Client: My target is an RNA-binding protein from Paracoccaceae, or possibly one domain of it: MAETPEPQALRLDKWLFHIRAFKTRGLAAARIEGGGVRVNGQPVRKPGRSIRPGDQITLSAKGQLRALRVIGLGVRRGPASEAQALYEDLDEG

My starting design is an 86-residue minibinder: MSKKDRKRAKKLMKRAIKIFDKVEAKRGKGADKEHEEGMKLLREVYEIYTPEMKKHLIDYMQDVAEAAPNKDFKKLIEEFKRKLAQ

Folding the sequences together gives this model.
């Protein structure tokens, strides 16, 4: 089946939802607004912050500190394997 | 990091985040003991983390310090920055 084109930039809250870091987009937005996210070392509190492939995300949530590189933006919140293809976990290597 | 080191760092970091979430909730008021306990854990995490992860740890610590200022915690941030720069 054909996939829709992947966007060139995506809102941070939506991307965190696509990668399954949060069960809902609203939870992702809440964490961003709460100060748990940095993009390329810069604190970000706006859920609508645009991110692009190559960006690095620092996320503190759910008792975890995650360092992620954005690989893809995704066109939807898909299954776990699809979500895992959208980022590289920097603490694994 | 080895698989063993990664597991240990995750466990320590989970404990540290739990402590600092509570410290941040009260903006650091009456939290000297919690700060000291959390800093102890972050020292252990720092020794395990790769240089790349140390950068992200320092970023996290700066966010904690902004929300719950503490003199000793700020000193620890500067210590970690100095060590990483070497």
């Amino acid at each position: 089946m054909a996939e829709t084109p992947e966007p060139q930039a995506l809102r941070l809250d939506k991307w965190l939802f696509h990668i399954r870091a949060f069960k809902t987009r609203g939870l992702a937005a809440a964490r961003i607004e709460g100060g748990g996210v940095r993009v390329n070392g810069q604190p970000v509190r706006k859920p609508g912050r645009s991110i692009r492939p190559g960006d690095q995300i620092t996320l503190s949530a759910k008792g975890q500190l995650r360092a992620l590189r954005v690989i893809g933006l995704g066109v939807r919140r898909g299954p776990a394997s699809e979500a895992q293809a959208l980022y590289e976990d920097l603490d694994e290597g | 990091m080895s698989k063993k080191d990664r597991k240990r760092a995750k466990k320590l970091m989970k404990r540290a985040i739990k402590i600092f979430d509570k410290v941040e909730a009260k903006r650091g008021k009456g939290a000297d003991k919690e700060h000291e306990e959390g800093m102890k854990l972050l020292r252990e995490v720092y020794e395990i983390y790769t240089p790349e992860m140390k950068k992200h740890l320092i970023d996290y610590m700066q966010d904690v310090a902004e929300a719950a200022p503490n003199k000793d915690f700020k000193k620890l941030i500067e210590e970690f920055k100095r060590k990483l720069a070497q």

Where does it sit?

Consultant: Mainly on the target's strands, around Arg38, Thr58, Leu65 and Ala67, and on the loops carrying Gly63, Asp91 and Glu92. The binder meets them with helices 1 and 3. All the structures and binding effects here come from computer predictions of the complex, not from measurements.

Client: The first step is Ile17 to Val, in helix 1. How does it fare?

Consultant: It scores below the parent, meaning the best design so far. Ile17 rests against the target's Gly63, Gln64 and Leu65. Valine is one carbon shorter and may fill that space less well, but the variant cannot be placed reliably, so its contacts are unknown.

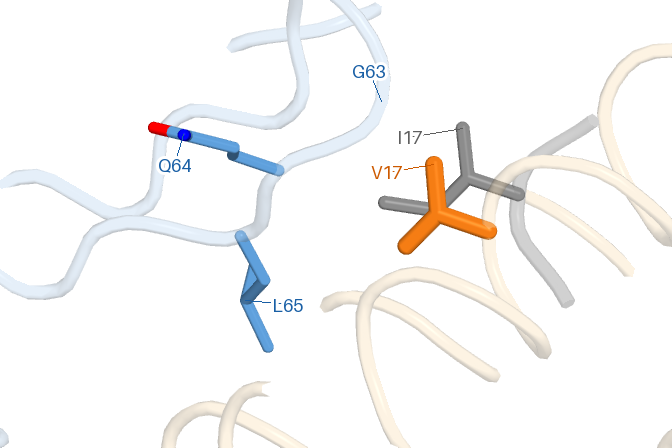
Ile17 to Val beside target Gly63, Gln64 and Leu65, with the old side chain gray, the new one orange and the target's residues blue. Each close-up shows one of several predicted models, with close polar atoms joined by dashes; only those that persist from model to model count as bonds in the text.

Client: And His56 to Asn, in helix 3?

Consultant: That is predicted to impair binding severely. The binder's His56 hydrogen-bonds to target Thr58 and lies against both Thr58 and Ala67. The variant's position is uncertain, but asparagine, shorter and lacking a ring, probably cannot do both jobs. His56 stays.

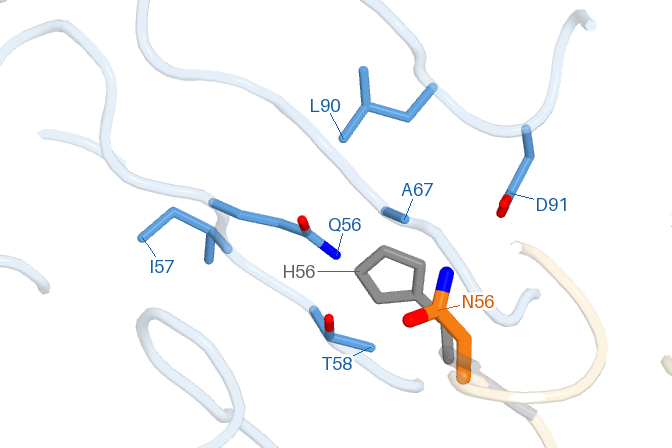
His56 to Asn near target Gln56, Thr58 and Ala67.

Client: What about Glu52 to Leu, on the same helix?

Consultant: It is predicted to bind worse, so the parent stands. Glu52 only grazes the target's Gln56 and Leu90. Leucine settles against Leu90, and the binder's Met53 and His56 gain contact with target Leu65. Those added contacts don't explain the decline.

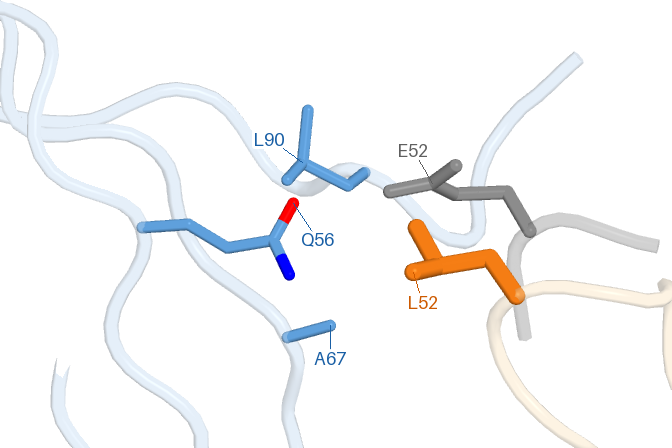
Glu52 to Leu with target Gln56, Ala67 and Leu90.

Client: How does Ile17 to Leu do?

Consultant: It scores below the parent and is dropped. No dependable arrangement of the complex emerges. Leucine matches isoleucine in size but branches farther from the backbone, which suggests that shape matters against the target's Gly63 to Leu65 stretch.

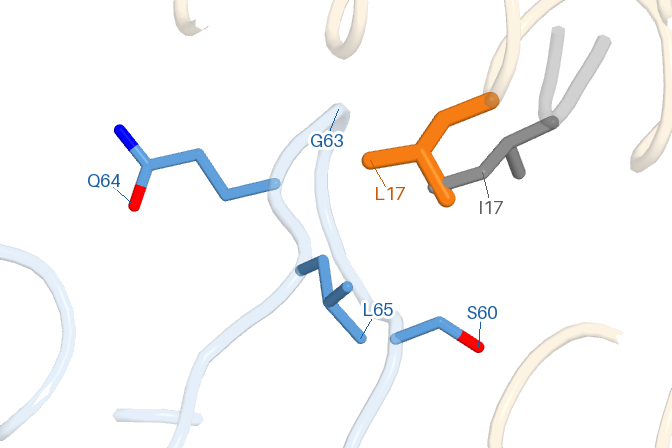
Ile17 to Leu beside target Ser60, Gly63, Gln64 and Leu65.

Client: Arg6 to Gln, in helix 1?

Consultant: The mutation is predicted to destabilize the complex greatly. Arg6 forms salt bridges with the target's Asp91 and Glu92 and hydrogen-bonds to the Asp91 backbone. The variant has no trustworthy placement, but neutral, shorter glutamine is presumably a poor partner for this acidic loop. Arg6 stays.

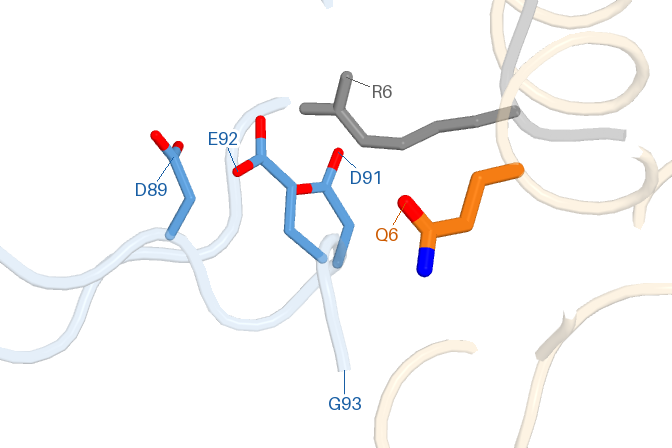
Arg6 to Gln near target Asp89, Asp91 and Glu92.

Client: What happens with Tyr49 to Met, in a binder loop?

Consultant: It scores far below the parent and is discarded. Tyr49 only brushes target Leu65, and the variant's docking is unresolved, so contacts don't account for this. The ring might support the binder's own fold.

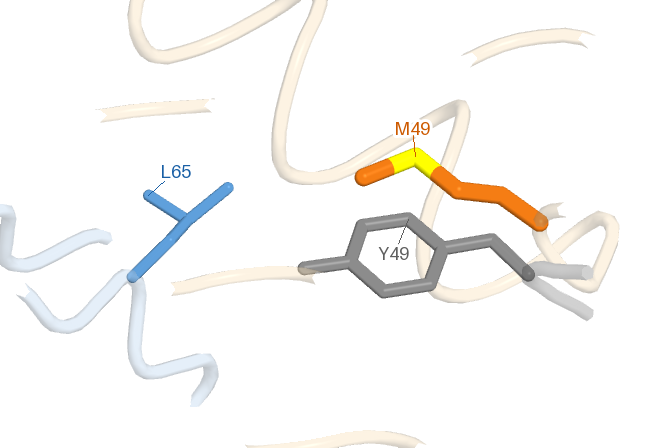
Tyr49 to Met near target Leu65, with the variant laid onto the parent's pose.

Client: And Tyr60 to Asn, in helix 3?

Consultant: Predicted binding is much worse, so tyrosine remains. Its ring lies across the target's Ser60 and Leu65. A small polar amide would probably leave that surface uncovered, though the modelled complex is too uncertain to show it.

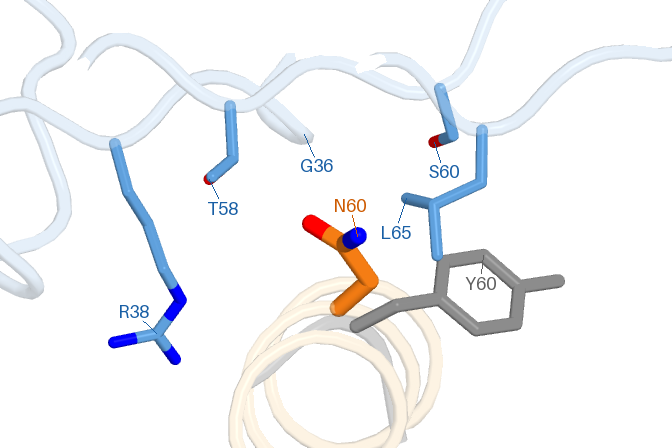
Tyr60 to Asn with target Arg38, Thr58, Ser60 and Leu65.

Client: What does Asp63 to Trp do, farther along that helix?

Consultant: It is predicted to impair binding and is not kept. The binder's Asp63 forms a salt bridge with target Arg38. Tryptophan instead leans on the target's Arg31, Gly35 and Gly36, hydrogen-bonding to the Gly35 backbone. Binder Asp59 gains a hydrogen bond to target Thr58 but loses its own bridge to Arg38. The new contacts apparently don't compensate for the lost charge pairing.

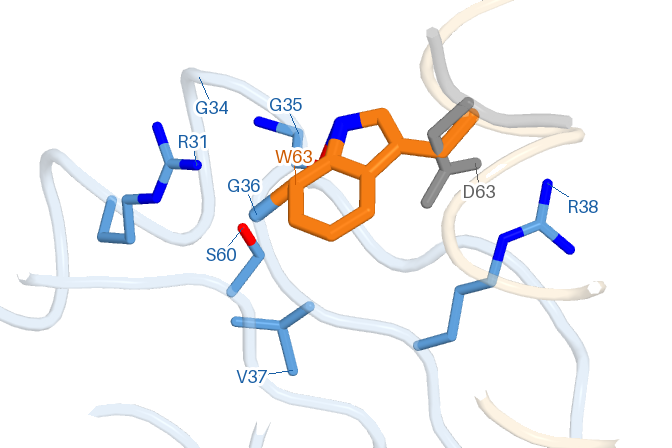
Asp63 to Trp among target Arg31, Gly35, Gly36 and Arg38.

Client: And Asp63 to Thr?

Consultant: This scores above the parent and takes its place. Threonine hydrogen-bonds to target Arg38 where aspartate made a salt bridge. Binder Asp59 again trades its Arg38 bridge for a hydrogen bond to target Thr58, but now binder Glu66 pairs with Arg38. A small neutral residue may let the arginine find a better arrangement of partners.

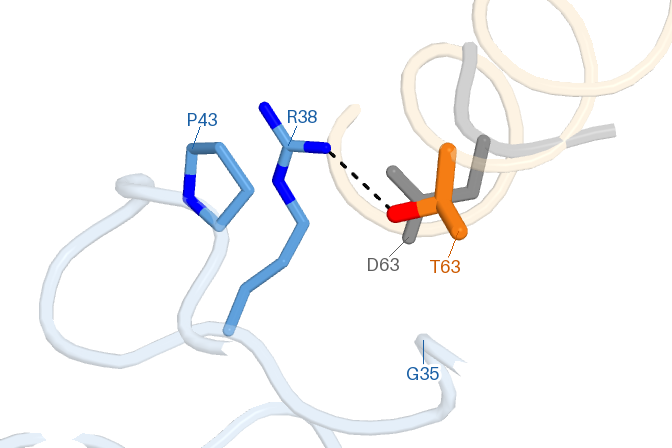
Asp63 to Thr with target Gly35, Arg38 and Pro43.

Client: On that parent, how about Ile17 to His?

Consultant: It is predicted to bind far worse, and Ile17 stays. Histidine still touches the target's Gly63 and Gln64 and adds Ser60, but loses Leu65. A polar ring seems a poor replacement for a compact hydrocarbon here.

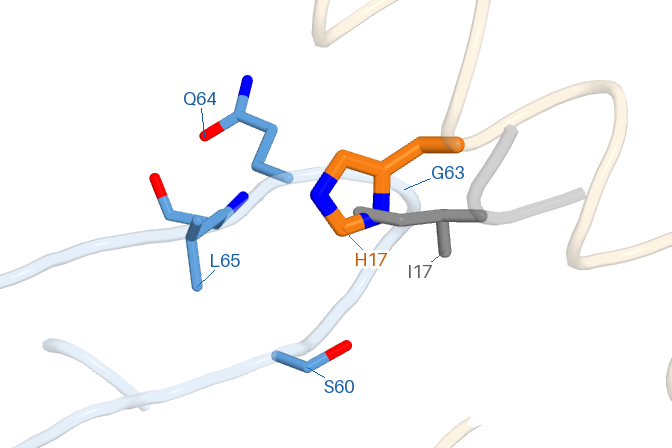
Ile17 to His beside target Ser60, Gly63, Gln64 and Leu65.

Client: Met53 to Tyr, in helix 3?

Consultant: That is predicted to destabilize the complex strongly, so Met53 stays. Methionine fits against the target's Ala67 and Asp91. Tyrosine also reaches target Arg66 and Leu90 and hydrogen-bonds to Asp89 and the Ala67 backbone, while binder Glu52 loses contact with Leu90. The longer list of contacts doesn't explain the loss; perhaps the rigid ring crowds a spot that suits a flexible chain.

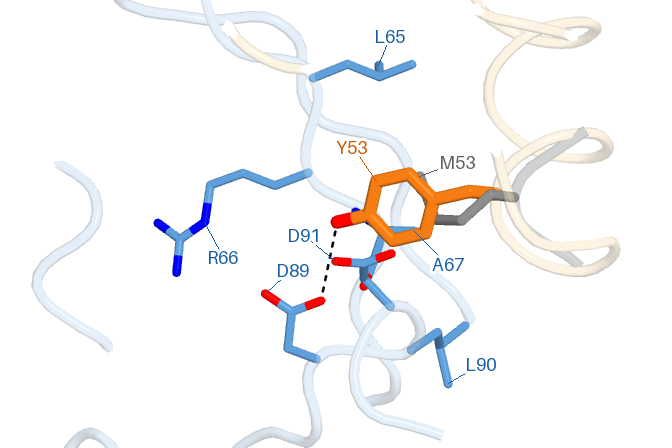
Met53 to Tyr among target Arg66, Ala67, Asp89, Leu90 and Asp91.

Client: What about Lys14 to His, in helix 1?

Consultant: It is predicted to improve binding and is carried forward. Lysine simply rests on target Gly63. Histidine keeps that contact and adds a hydrogen bond to the glycine's backbone, which plausibly anchors the helix to this loop. Elsewhere, binder Glu52 gains a hydrogen bond to target Gln56.

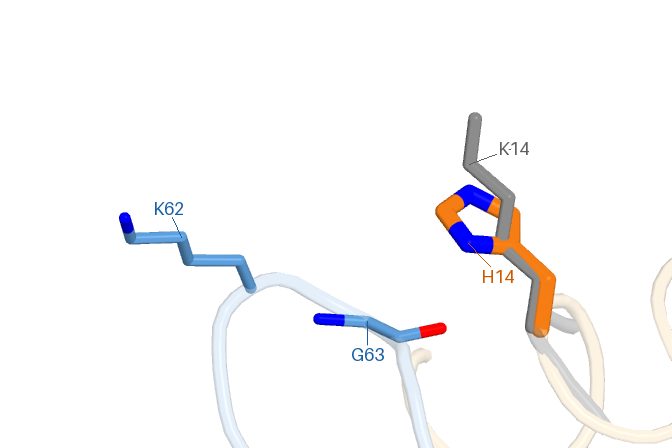
Lys14 to His beside target Lys62 and Gly63.

Client: And Gln62 to Met, in helix 3?

Consultant: The variant scores above the parent and replaces it. The binder's Gln62 hydrogen-bonds to target Arg38, whereas methionine hardly reaches it, so the contacts offer no clear reason. Methionine generally suits helices, which might contribute.

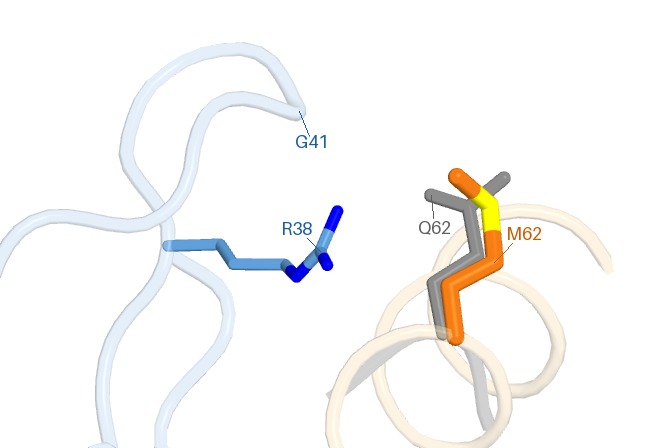
Gln62 to Met near target Arg38 and Gly41.

Client: How does His14 to Gln compare?

Consultant: It is predicted to bind worse, so His14 stays. Glutamine loses the hydrogen bond to the backbone of target Gly63 and only skims that residue. An amide can donate hydrogen bonds too, so histidine's advantage probably lies in how its ring positions the donor.

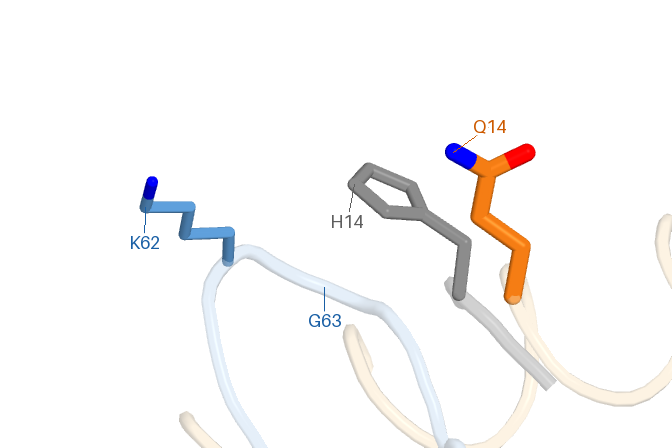
His14 to Gln beside target Lys62 and Gly63.

Client: What about Thr63 to Asp?

Consultant: This reversal scores below the parent, and threonine is retained. The binder's Asp63 and Asp59 both recover salt bridges to target Arg38, while Glu66 loses its bridge. That supports the idea that the placement of charges around this arginine matters more than their number.

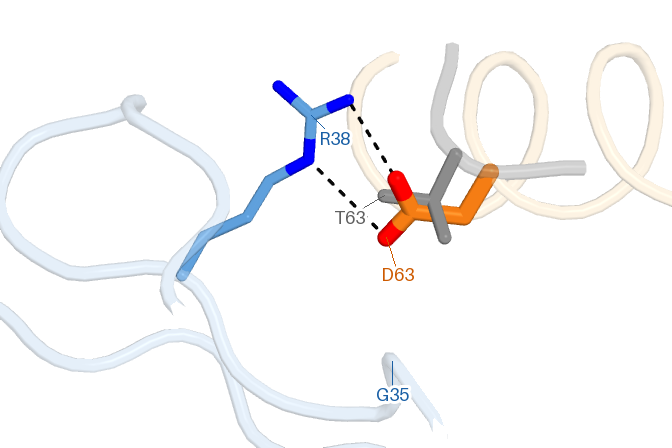
Thr63 to Asp with target Gly35 and Arg38.

Client: Ile17 to Phe?

Consultant: It is predicted to impair binding heavily and is set aside. Phenylalanine keeps the contacts with target Gly63, Gln64 and Leu65 and adds Ser60, and binder His56 gains contact with target Thr58. Lost contacts are thus no explanation. The ring may be too bulky to sit comfortably.

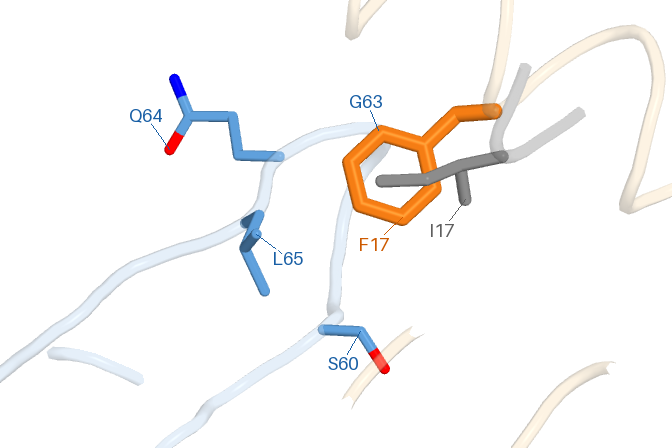
Ile17 to Phe beside target Ser60, Gly63, Gln64 and Leu65.

Client: And Leu57 to Ala, in helix 3?

Consultant: That scores far below the parent, so Leu57 stays. Both side chains make only marginal contact with target Leu65 at this step, so the interface reveals little. Leucine may brace the binder's helices or neighboring side chains, where alanine would leave a gap.

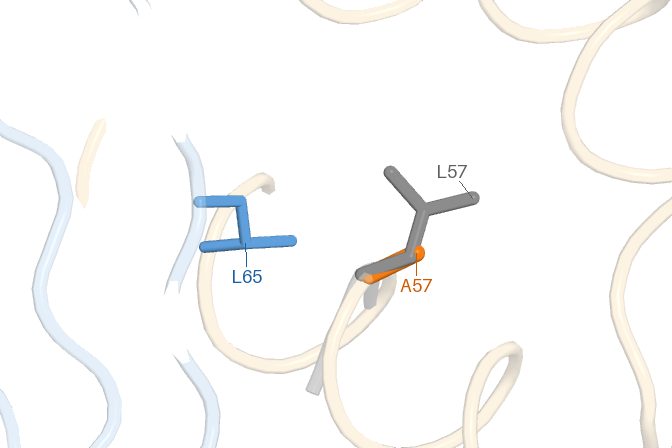
Leu57 to Ala near target Leu65.

Client: What does Glu52 to Ile do?

Consultant: It is predicted to stabilize the complex and is kept. Isoleucine gives up the hydrogen bond to target Gln56 but stays against Leu90, a natural partner for a nonpolar side chain. Binder Arg6 regains its hydrogen bond to the target's Asp91 backbone, and binder His56 its contact with target Thr58. Leucine here scores below an earlier parent, so hydrophobicity alone seems insufficient; either the branching or the intervening mutations could make the difference.

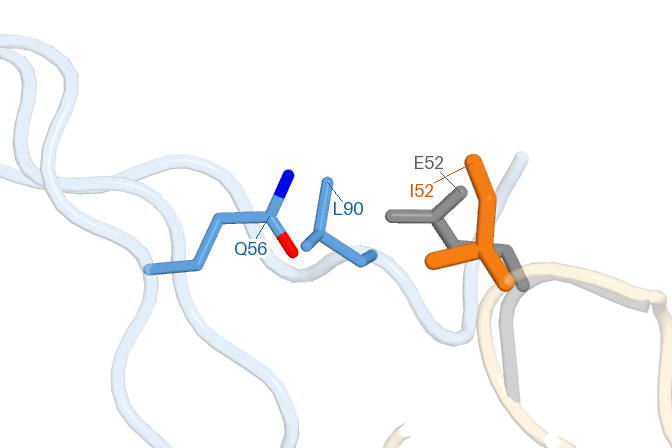
Glu52 to Ile with target Gln56 and Leu90.

Client: Which design comes out best overall?

Consultant: The one combining Lys14 to His, Glu52 to Ile, Gln62 to Met and Asp63 to Thr. It scores far above the start, and its interface is predicted with confidence. Its sequence is: MSKKDRKRAKKLMHRAIKIFDKVEAKRGKGADKEHEEGMKLLREVYEIYTPIMKKHLIDYMMTVAEAAPNKDFKKLIEEFKRKLAQ

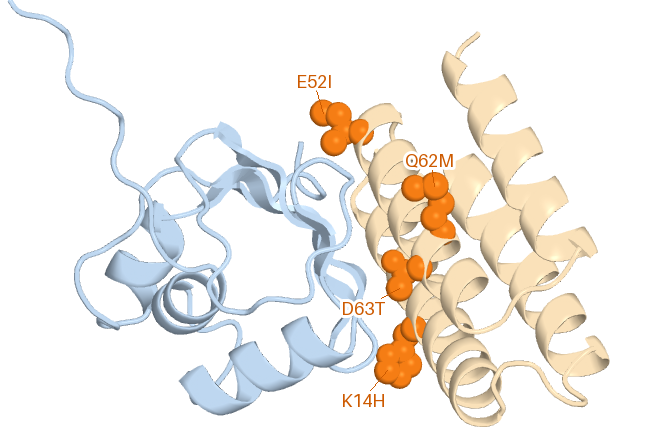
The whole final complex, with the target pale blue, the binder pale orange and the side chains that differ from the start as orange spheres.

Client: So what does this target want from a binder?

Consultant: The predictions favor closely fitted cover for the target's Leu65 and Ala67, supplied by the binder's Met13, Ile17, Met53 and Tyr60, with His56 adding a ring that hydrogen-bonds to target Thr58. Around that patch, they favor arginine at binder position 6 for the acidic loop, histidine at 14 for the target's Gly63 backbone, and isoleucine at 52 against target Leu90. Near target Arg38, they prefer a small neutral hydrogen-bonding residue at binder position 63 and methionine at 62, with Glu66 providing the salt bridge.

They disfavor rings or altered branching at binder position 17, tyrosine at 53, tryptophan or aspartate at 63, and shrinking His56 or Tyr60. They also favor keeping the binder's Tyr49 and Leu57, little as these touch the target. Extra contacts alone are no reason to expect better binding here.